# Side-chain changes in a minibinder for a viral ACB domain

The binder covers a surface of helices and connecting loops on an ACB domain-containing protein from a viral metagenome. Leucine, isoleucine, alanine and tyrosine side chains lie there among charged and polar groups.

The target's sequence is: MELNLEQQFQDYVALIKTKDPLPSDSDLLILYGLYKQSTQGDCNTPQPWSIQLAARARWDAWYKNYGMDRNVAMEKYIEKVNELMDEQNGGQ

The 89-residue minibinder starts as: MKKKIKLIKKYLSSDNLEALDNGDEEAIKEFIKFLFKNGITFDDLYDIAKDIIDESFDIEIAIILLFLVRYFKKNYNSEEYEKGWEKYQ

The predicted pose of the binder on its target:
Amino acid sequence: MELNLEQQFQDYVALIKTKDPLPSDSDLLILYGLYKQSTQGDCNTPQPWSIQLAARARWDAWYKNYGMDRNVAMEKYIEKVNELMDEQNGGQ
Amino acid sequence: MKKKIKLIKKYLSSDNLEALDNGDEEAIKEFIKFLFKNGITFDDLYDIAKDIIDESFDIEIAIILLFLVRYFKKNYNSEEYEKGWEKYQ
Repeated sequence: MELNLEQQFQDYVALIKTKDPLPSDSDLLILYGLYKQSTQGDCNTPQPWSIQLAARARWDAWYKNYGMDRNVAMEKYIEKVNELMDEQNGGQ
Repeated sequence: MKKKIKLIKKYLSSDNLEALDNGDEEAIKEFIKFLFKNGITFDDLYDIAKDIIDESFDIEIAIILLFLVRYFKKNYNSEEYEKGWEKYQ
């Protein structure tokens, strides 16, 4: 039975929670940006003041996907989670 | 560790979250004072970030904590933990 893309996306949102160790800051930012694009579409907030801080880093990660179709963002999120889970398993 | 997780989640569910997320230096100093007063180490924050993802998938809060952990590890070691408190009085 095929799951719709939205359901698959939500399943992978749950799946990444099982990753141990926690993804790197860089990978968490990628997942965040794709998650925001998937759920809220194009970045619609003002750019925060400082790039060295969490708010600006998250904004940049979201804005990076500007113009990306929401379904494409969901697919890329799923793909990224698969990459991270495969690295954890090491070819098991 | 559950007591520390509850303290952090309570602190971050207040008006403090937005200021920390924006990198407000006074908010960061106040957060450091809070950590020292409650015996919460910089390594504890890493574990708390993991548990927050596990419990609620609040990735925004987890990223904030991990950025703060990186900042703290760069500026303090465990021997400097108590001295860091004095800096923020």

All structures and effects described here come from computation, and none has been measured by experiment. Each variant is built on the working design, the best so far, and compared with it. Changes are always in the binder. The starting design has no reliably modelled position on the target.

## p.Asp21Glu and p.Phe57Leu

This variant's predicted grip on the target is looser than before. Glutamate lengthens an acidic side chain in the binder's second helix, while leucine replaces an aromatic ring in a loop. Neither design docks convincingly, so contacts cannot explain the loss. The starting design stays.

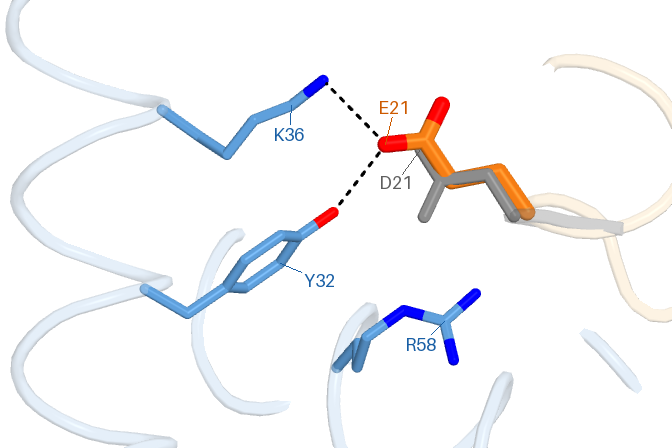
Position 21 in p.Asp21Glu (old side chain gray, new orange) beside target Tyr32, Lys36 and Arg58 (blue), with the old binder laid onto the new pose. Here and below, any dashes link polar atoms that lie close in one sampled model; only those that persist from model to model count as bonds in the text.

## p.Ile63Asp and p.Phe67Leu

Within the binder, these changes decrease its predicted affinity for the target. Both lie in the fifth helix, which acquires a charge and loses a ring. Aspartate is generally costly to bury, but the placement is too uncertain to show whether that applies. The pair is dropped.

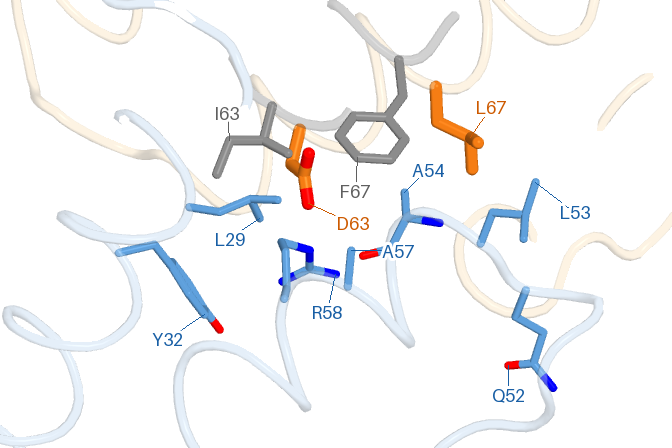
The p.Ile63Asp and p.Phe67Leu changes with target Leu29, Tyr32, Leu53 and Arg58.

## p.Phe57Met and p.Phe67His

If the binder undergoes these changes, its complex is expected to form less readily. One phenylalanine becomes a flexible chain and the other a smaller, more polar ring. No dependable interface emerges to explain the result, and neither is kept.

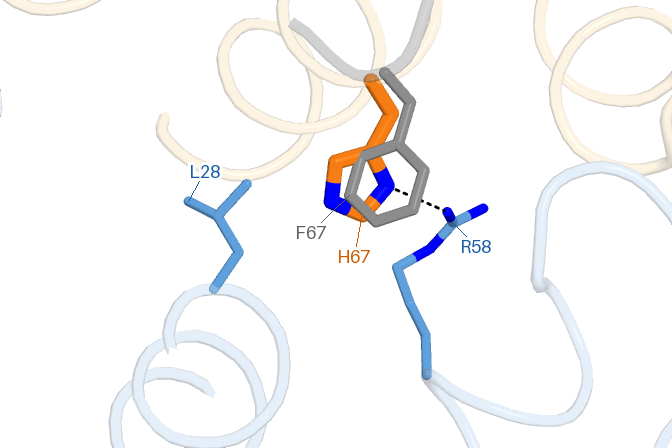
The p.Phe67His change with target Leu28 and Arg58, the old binder laid onto the new pose.

## p.Asp21Gly, p.Ile53Met, p.Phe57Leu and p.Phe67Thr

For this binder, the combination is predicted to hinder binding. It removes an acid and two rings, and puts methionine into the fourth helix. Glycine and threonine tend to be poor helix formers, although the unresolved docking leaves the cause open. The starting design remains.

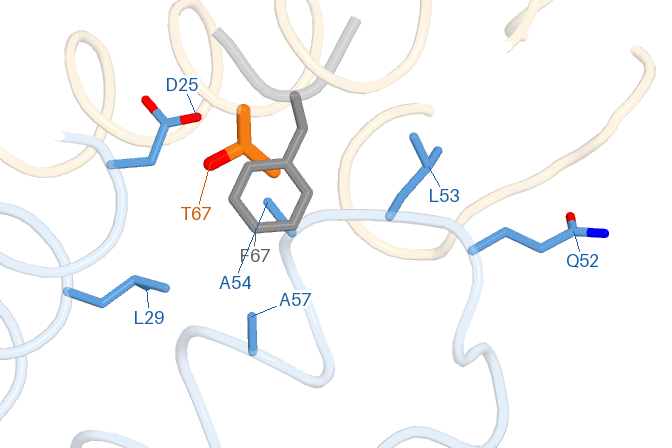
The p.Phe67Thr change with target Asp25, Leu29, Leu53 and Ala57.

## p.Asp21Ser and p.Ile59Met

When these changes are introduced, the modelled complex is weaker. Serine gives up the charge at binder position 21, and methionine replaces a branched side chain at the start of the fifth helix. There are still no trustworthy contacts to compare, and both are set aside.

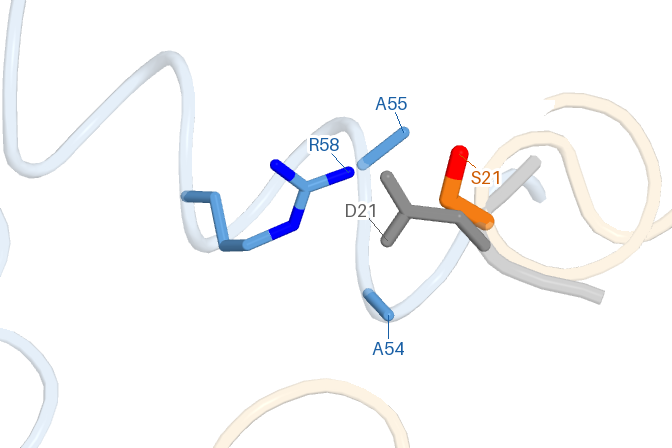
The p.Asp21Ser change with target Ala54, Ala55 and Arg58.

## p.Asp21Glu, p.Ile53Phe, p.Ile63Leu and p.Phe67Trp

For this set, the predicted outcome is a loss of affinity. It preserves charge and enlarges two hydrophobic side chains, yet the binder finds no definite seat on the target. The set is discarded, with no way to judge its members separately.

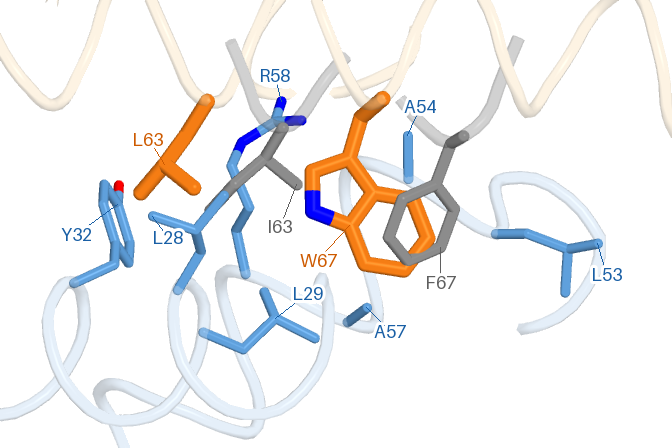
The p.Ile63Leu and p.Phe67Trp changes with target Leu28, Leu29, Tyr32 and Leu53.

## p.Lys50Met and p.Arg70Met

This variant's computed grip is looser than before. The binder's fourth and fifth helices each lose a positive charge, and with it the capacity for a salt bridge. Docking remains uncertain, so no particular lost pairing can be identified. The starting design stands.

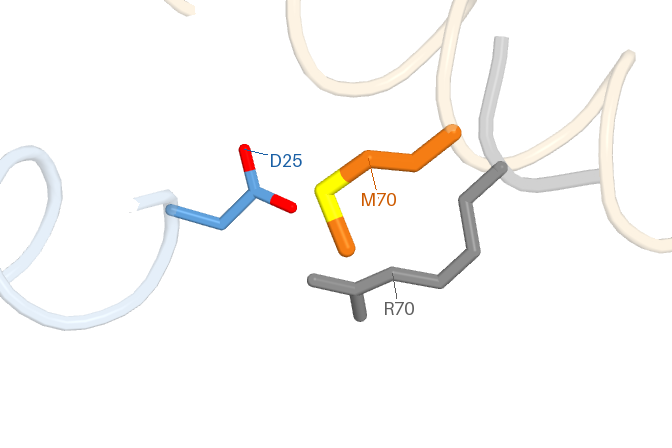
The p.Arg70Met change beside target Asp25.

## p.Gly23Thr, p.Ile61Leu, p.Phe67Tyr and p.Arg70Lys

Together, these changes increase the binder's predicted affinity, and a well-defined complex appears. Binder Thr23, in a loop, hydrogen-bonds to the backbone of target Ile51 and Leu53 and rests against Leu53. Binder Tyr67 lies against target Asp25, Leu29, Leu53, Ala54 and Ala57, while binder Lys70 forms a salt bridge with Asp25. Binder Leu61 makes no lasting contact.

Tyrosine plausibly suits this mostly nonpolar patch because it offers a broad ring with a polar tip, and threonine adds a hydroxyl that glycine lacks. No single change can take the credit. All four enter the working design.

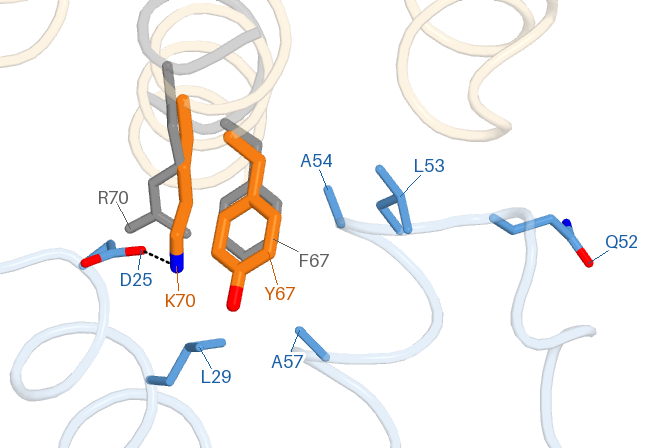
The p.Phe67Tyr and p.Arg70Lys changes with target Asp25, Leu29, Leu53, Ala54 and Ala57.

## p.Ser14Asp and p.Phe57Gly

With these changes, the complex is expected to form about as readily. Binder position 14 has no steady contact in either form. Binder Phe57 leans on target Val13, Ile16 and Lys17, whereas glycine only grazes Lys17, and binder Tyr46 loses its hydrogen bond to the backbone of target Leu22. The ring thus appears dispensable despite its contacts. The working design is unchanged.

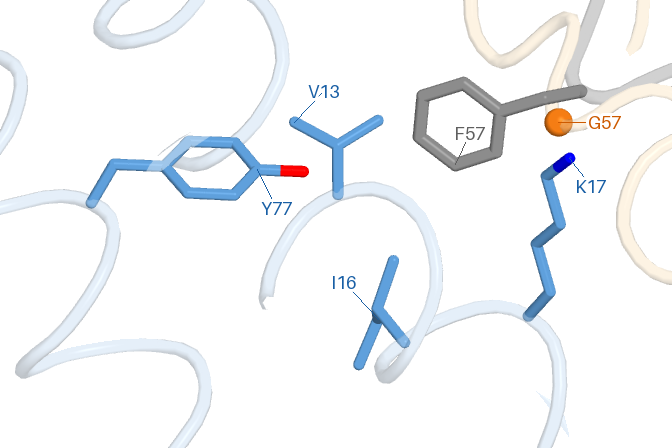
The p.Phe57Gly change with target Val13, Ile16, Lys17 and Tyr77.

## p.Leu66Lys and p.Tyr71Phe

This pair is predicted to hinder binding, and the docking becomes unreliable. In the working design, binder Leu66 sits against target Leu22 and Asp25, while binder Tyr71 just brushes target Leu53. A charge pressed against Leu22 may be the greater cost, even with an aspartate nearby, but the missing tyrosine hydroxyl could also matter. Neither change is kept.

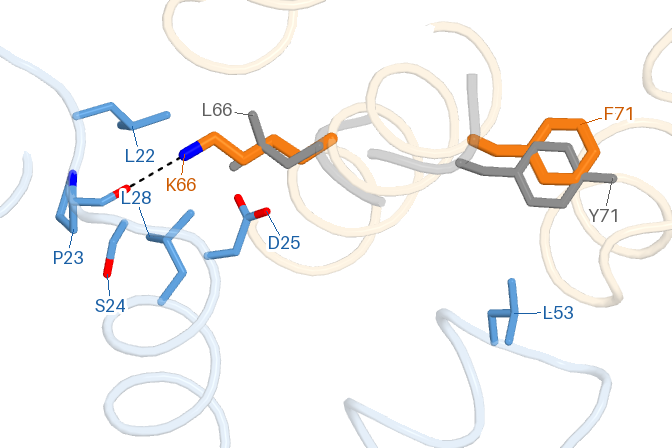
The p.Leu66Lys and p.Tyr71Phe changes with target Leu22, Asp25, Leu28 and Leu53.

## p.Asp21Asn and p.Phe57Met

When these changes are introduced, the modelled complex is far weaker and loses its defined arrangement. Beforehand, binder Asp21 forms a salt bridge with target Arg58, touches target Ala55 and hydrogen-bonds to its backbone. Asparagine has a similar shape but lacks the charge.

Since binder position 57 tolerates even glycine, the lost charge is the likelier cause, though methionine's effect on the contacts with target Val13, Ile16 and Lys17 is not tested alone. The working design stays.

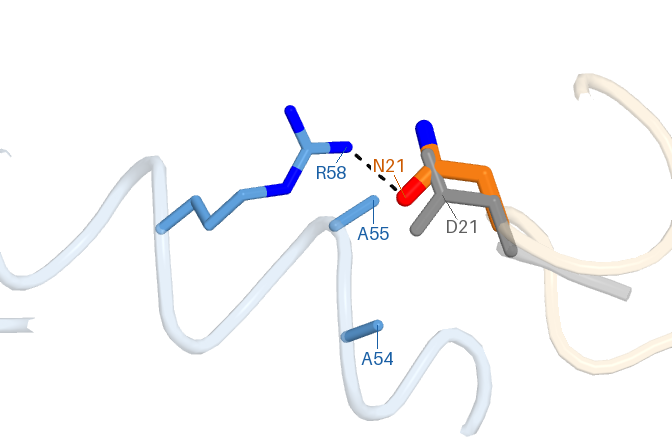
The p.Asp21Asn change with target Ala54, Ala55 and Arg58.

## p.Ile53Phe and p.Asp54Gln

Here the predicted outcome is a gain of affinity. Binder Ile53 contacts target Lys17, Leu22 and Leu28; phenylalanine keeps both leucines and exchanges Lys17 for Ile16 and Pro23. The larger ring probably fills this hydrophobic patch better. Binder position 54 stays marginal, skimming target Lys17 and now also Lys19.

Nearby, binder Lys50 gains a salt bridge with target Asp20, giving up its packing against that residue and a hydrogen bond to the backbone of target Lys19. Binder Tyr46 loses its hydrogen bond to the Leu22 backbone. Both changes are carried forward, their contributions unseparated.

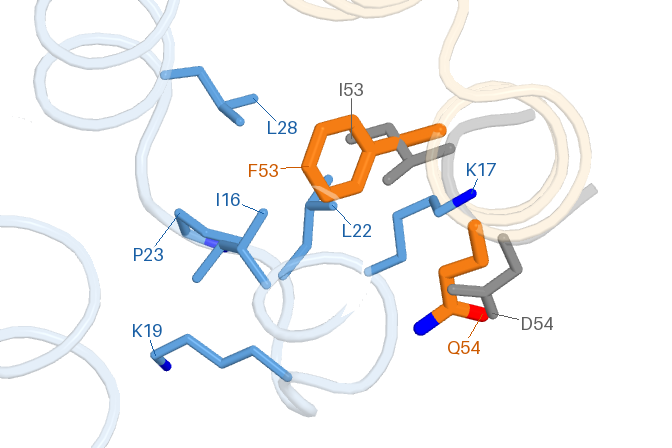
The p.Ile53Phe and p.Asp54Gln changes with target Ile16, Lys17, Lys19, Leu22, Pro23 and Leu28.

## p.Phe53Ala and p.Gln54Asp

This variant's predicted grip is looser than before, and its placement is no longer dependable. Alanine is too short to replace the ring against target Ile16, Leu22, Pro23 and Leu28. The same binder with Ile53 and Asp54 docks well, which points to lost bulk at position 53 as the reason for the uncertain docking. Binder Phe53 and Gln54 remain.

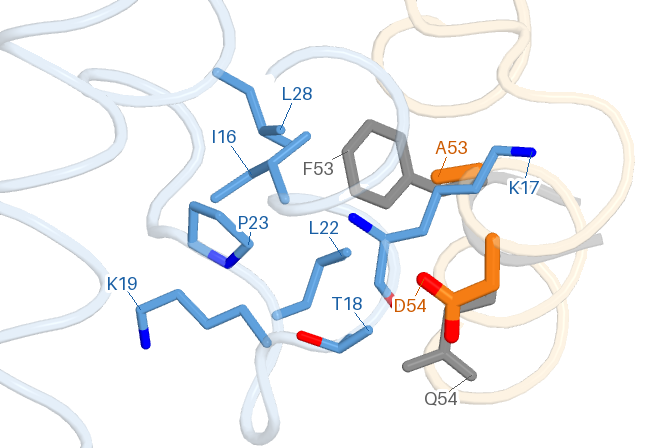
The p.Phe53Ala and p.Gln54Asp changes with target Ile16, Lys17, Leu22, Pro23 and Leu28.

## p.Val69Ile and p.Trp85Glu

Within the binder, these changes increase its computed affinity. Neither position, one in the fifth helix and one in a loop near the C-terminus, touches the target steadily before or after. Elsewhere, binder Ile59 picks up target Leu31, and binder Leu66 regains target Asp25. A subtle reseating of the fifth helix is possible, but direct contacts do not explain the gain. Both changes join the working design.

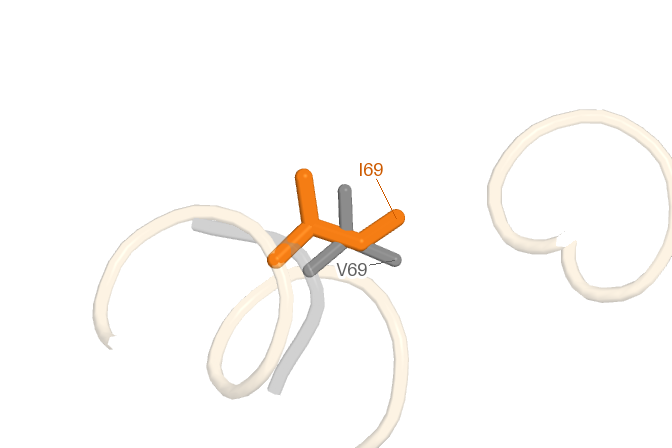
The p.Val69Ile change, with no target residue close enough to be drawn.

## p.Gln54Met and p.Lys70Ala

If the binder undergoes these changes, its complex is expected to form less readily. Binder Lys70 lies along target Asp25 and pairs with its charge, whereas alanine makes no steady contact. Binder Met54 retains only a glancing touch on target Lys17, and binder Ile59 loses target Leu31. The missing salt bridge is the most plausible cause, although it is not isolated. The pair is dropped.

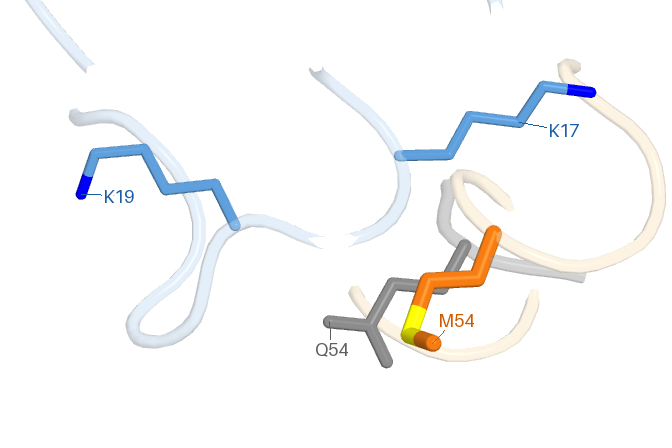
The p.Gln54Met change with target Lys17 and Lys19.

## p.Glu26Lys and p.Phe57Gly

For this binder, the pair is predicted to help binding. Binder position 26, in the third helix, reverses its charge without making steady contact. At position 57, a ring touching target Val13, Lys17 and Tyr35 gives way to a glycine that scarcely reaches Lys17, and binder Phe53 adds a contact with Lys17.

Glycine may let the loop relax, or the charge reversal may act at a distance. Because p.Phe57Gly also appears in a variant with essentially unchanged predicted affinity, the cause remains uncertain. Both changes are kept.

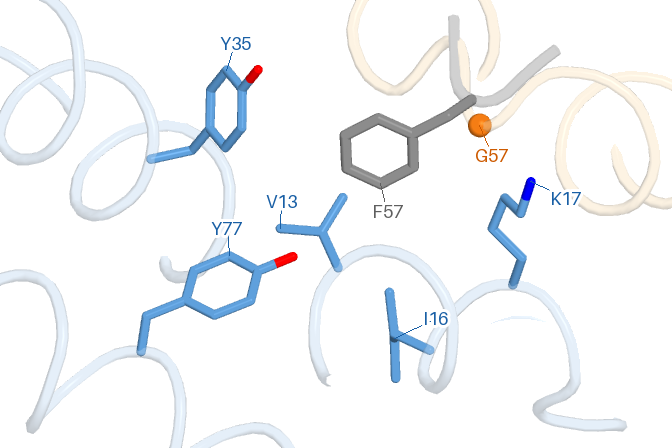
The p.Phe57Gly change with target Val13, Ile16, Lys17, Tyr35 and Tyr77.

## What the target asks of a binder

The variant that adds p.Glu26Lys and p.Phe57Gly is the best overall, with a confidently modelled interface and far better predicted binding than the start. It also carries p.Gly23Thr, p.Ile53Phe, p.Asp54Gln, p.Ile61Leu, p.Phe67Tyr, p.Val69Ile, p.Arg70Lys and p.Trp85Glu.

Its sequence is: MKKKIKLIKKYLSSDNLEALDNTDEKAIKEFIKFLFKNGITFDDLYDIAKDIFQESGDIELAIILLYLIKYFKKNYNSEEYEKGEEKYQ

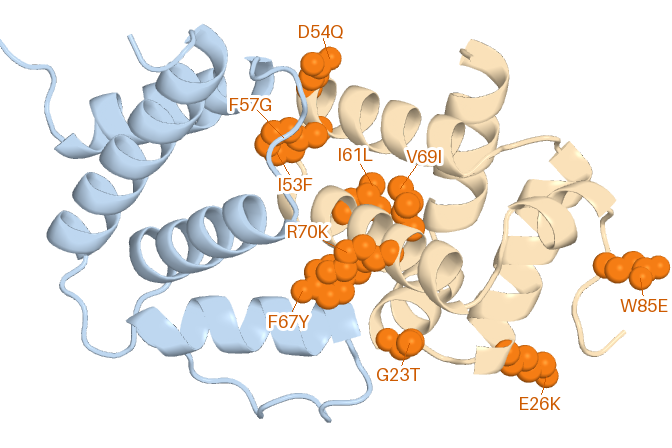
The final complex, with the target pale blue, the binder pale orange and side chains that differ from the start as orange spheres.

The predictions favor a hydrophobic center built from the binder's fourth and fifth helices. A bulky side chain at position 53, here phenylalanine, covers target Ile16, Lys17, Leu22 and Leu28. Binder Ile59, Ile63 and Leu66 extend the nonpolar face across target Leu22, Leu28, Leu29, Leu31 and Tyr32, and binder Tyr67 reaches target Leu29, Leu53, Ala54 and Ala57.

Around this center, the models favor complementary charges: binder Asp21 for target Arg58, binder Lys50 for target Asp20, and binder Lys70 for target Asp25. Hydrogen bonds run from binder Thr23 to the backbone of target Ile51 and Leu53, from binder Asn22 to target Gln52, and from binder Glu60 to target Tyr32.

Binder position 57 needs no large side chain. Although each was tried alongside another change, the predictions argue against neutralizing binder Asp21 or Lys70, shrinking position 53 to alanine, or placing lysine at position 66.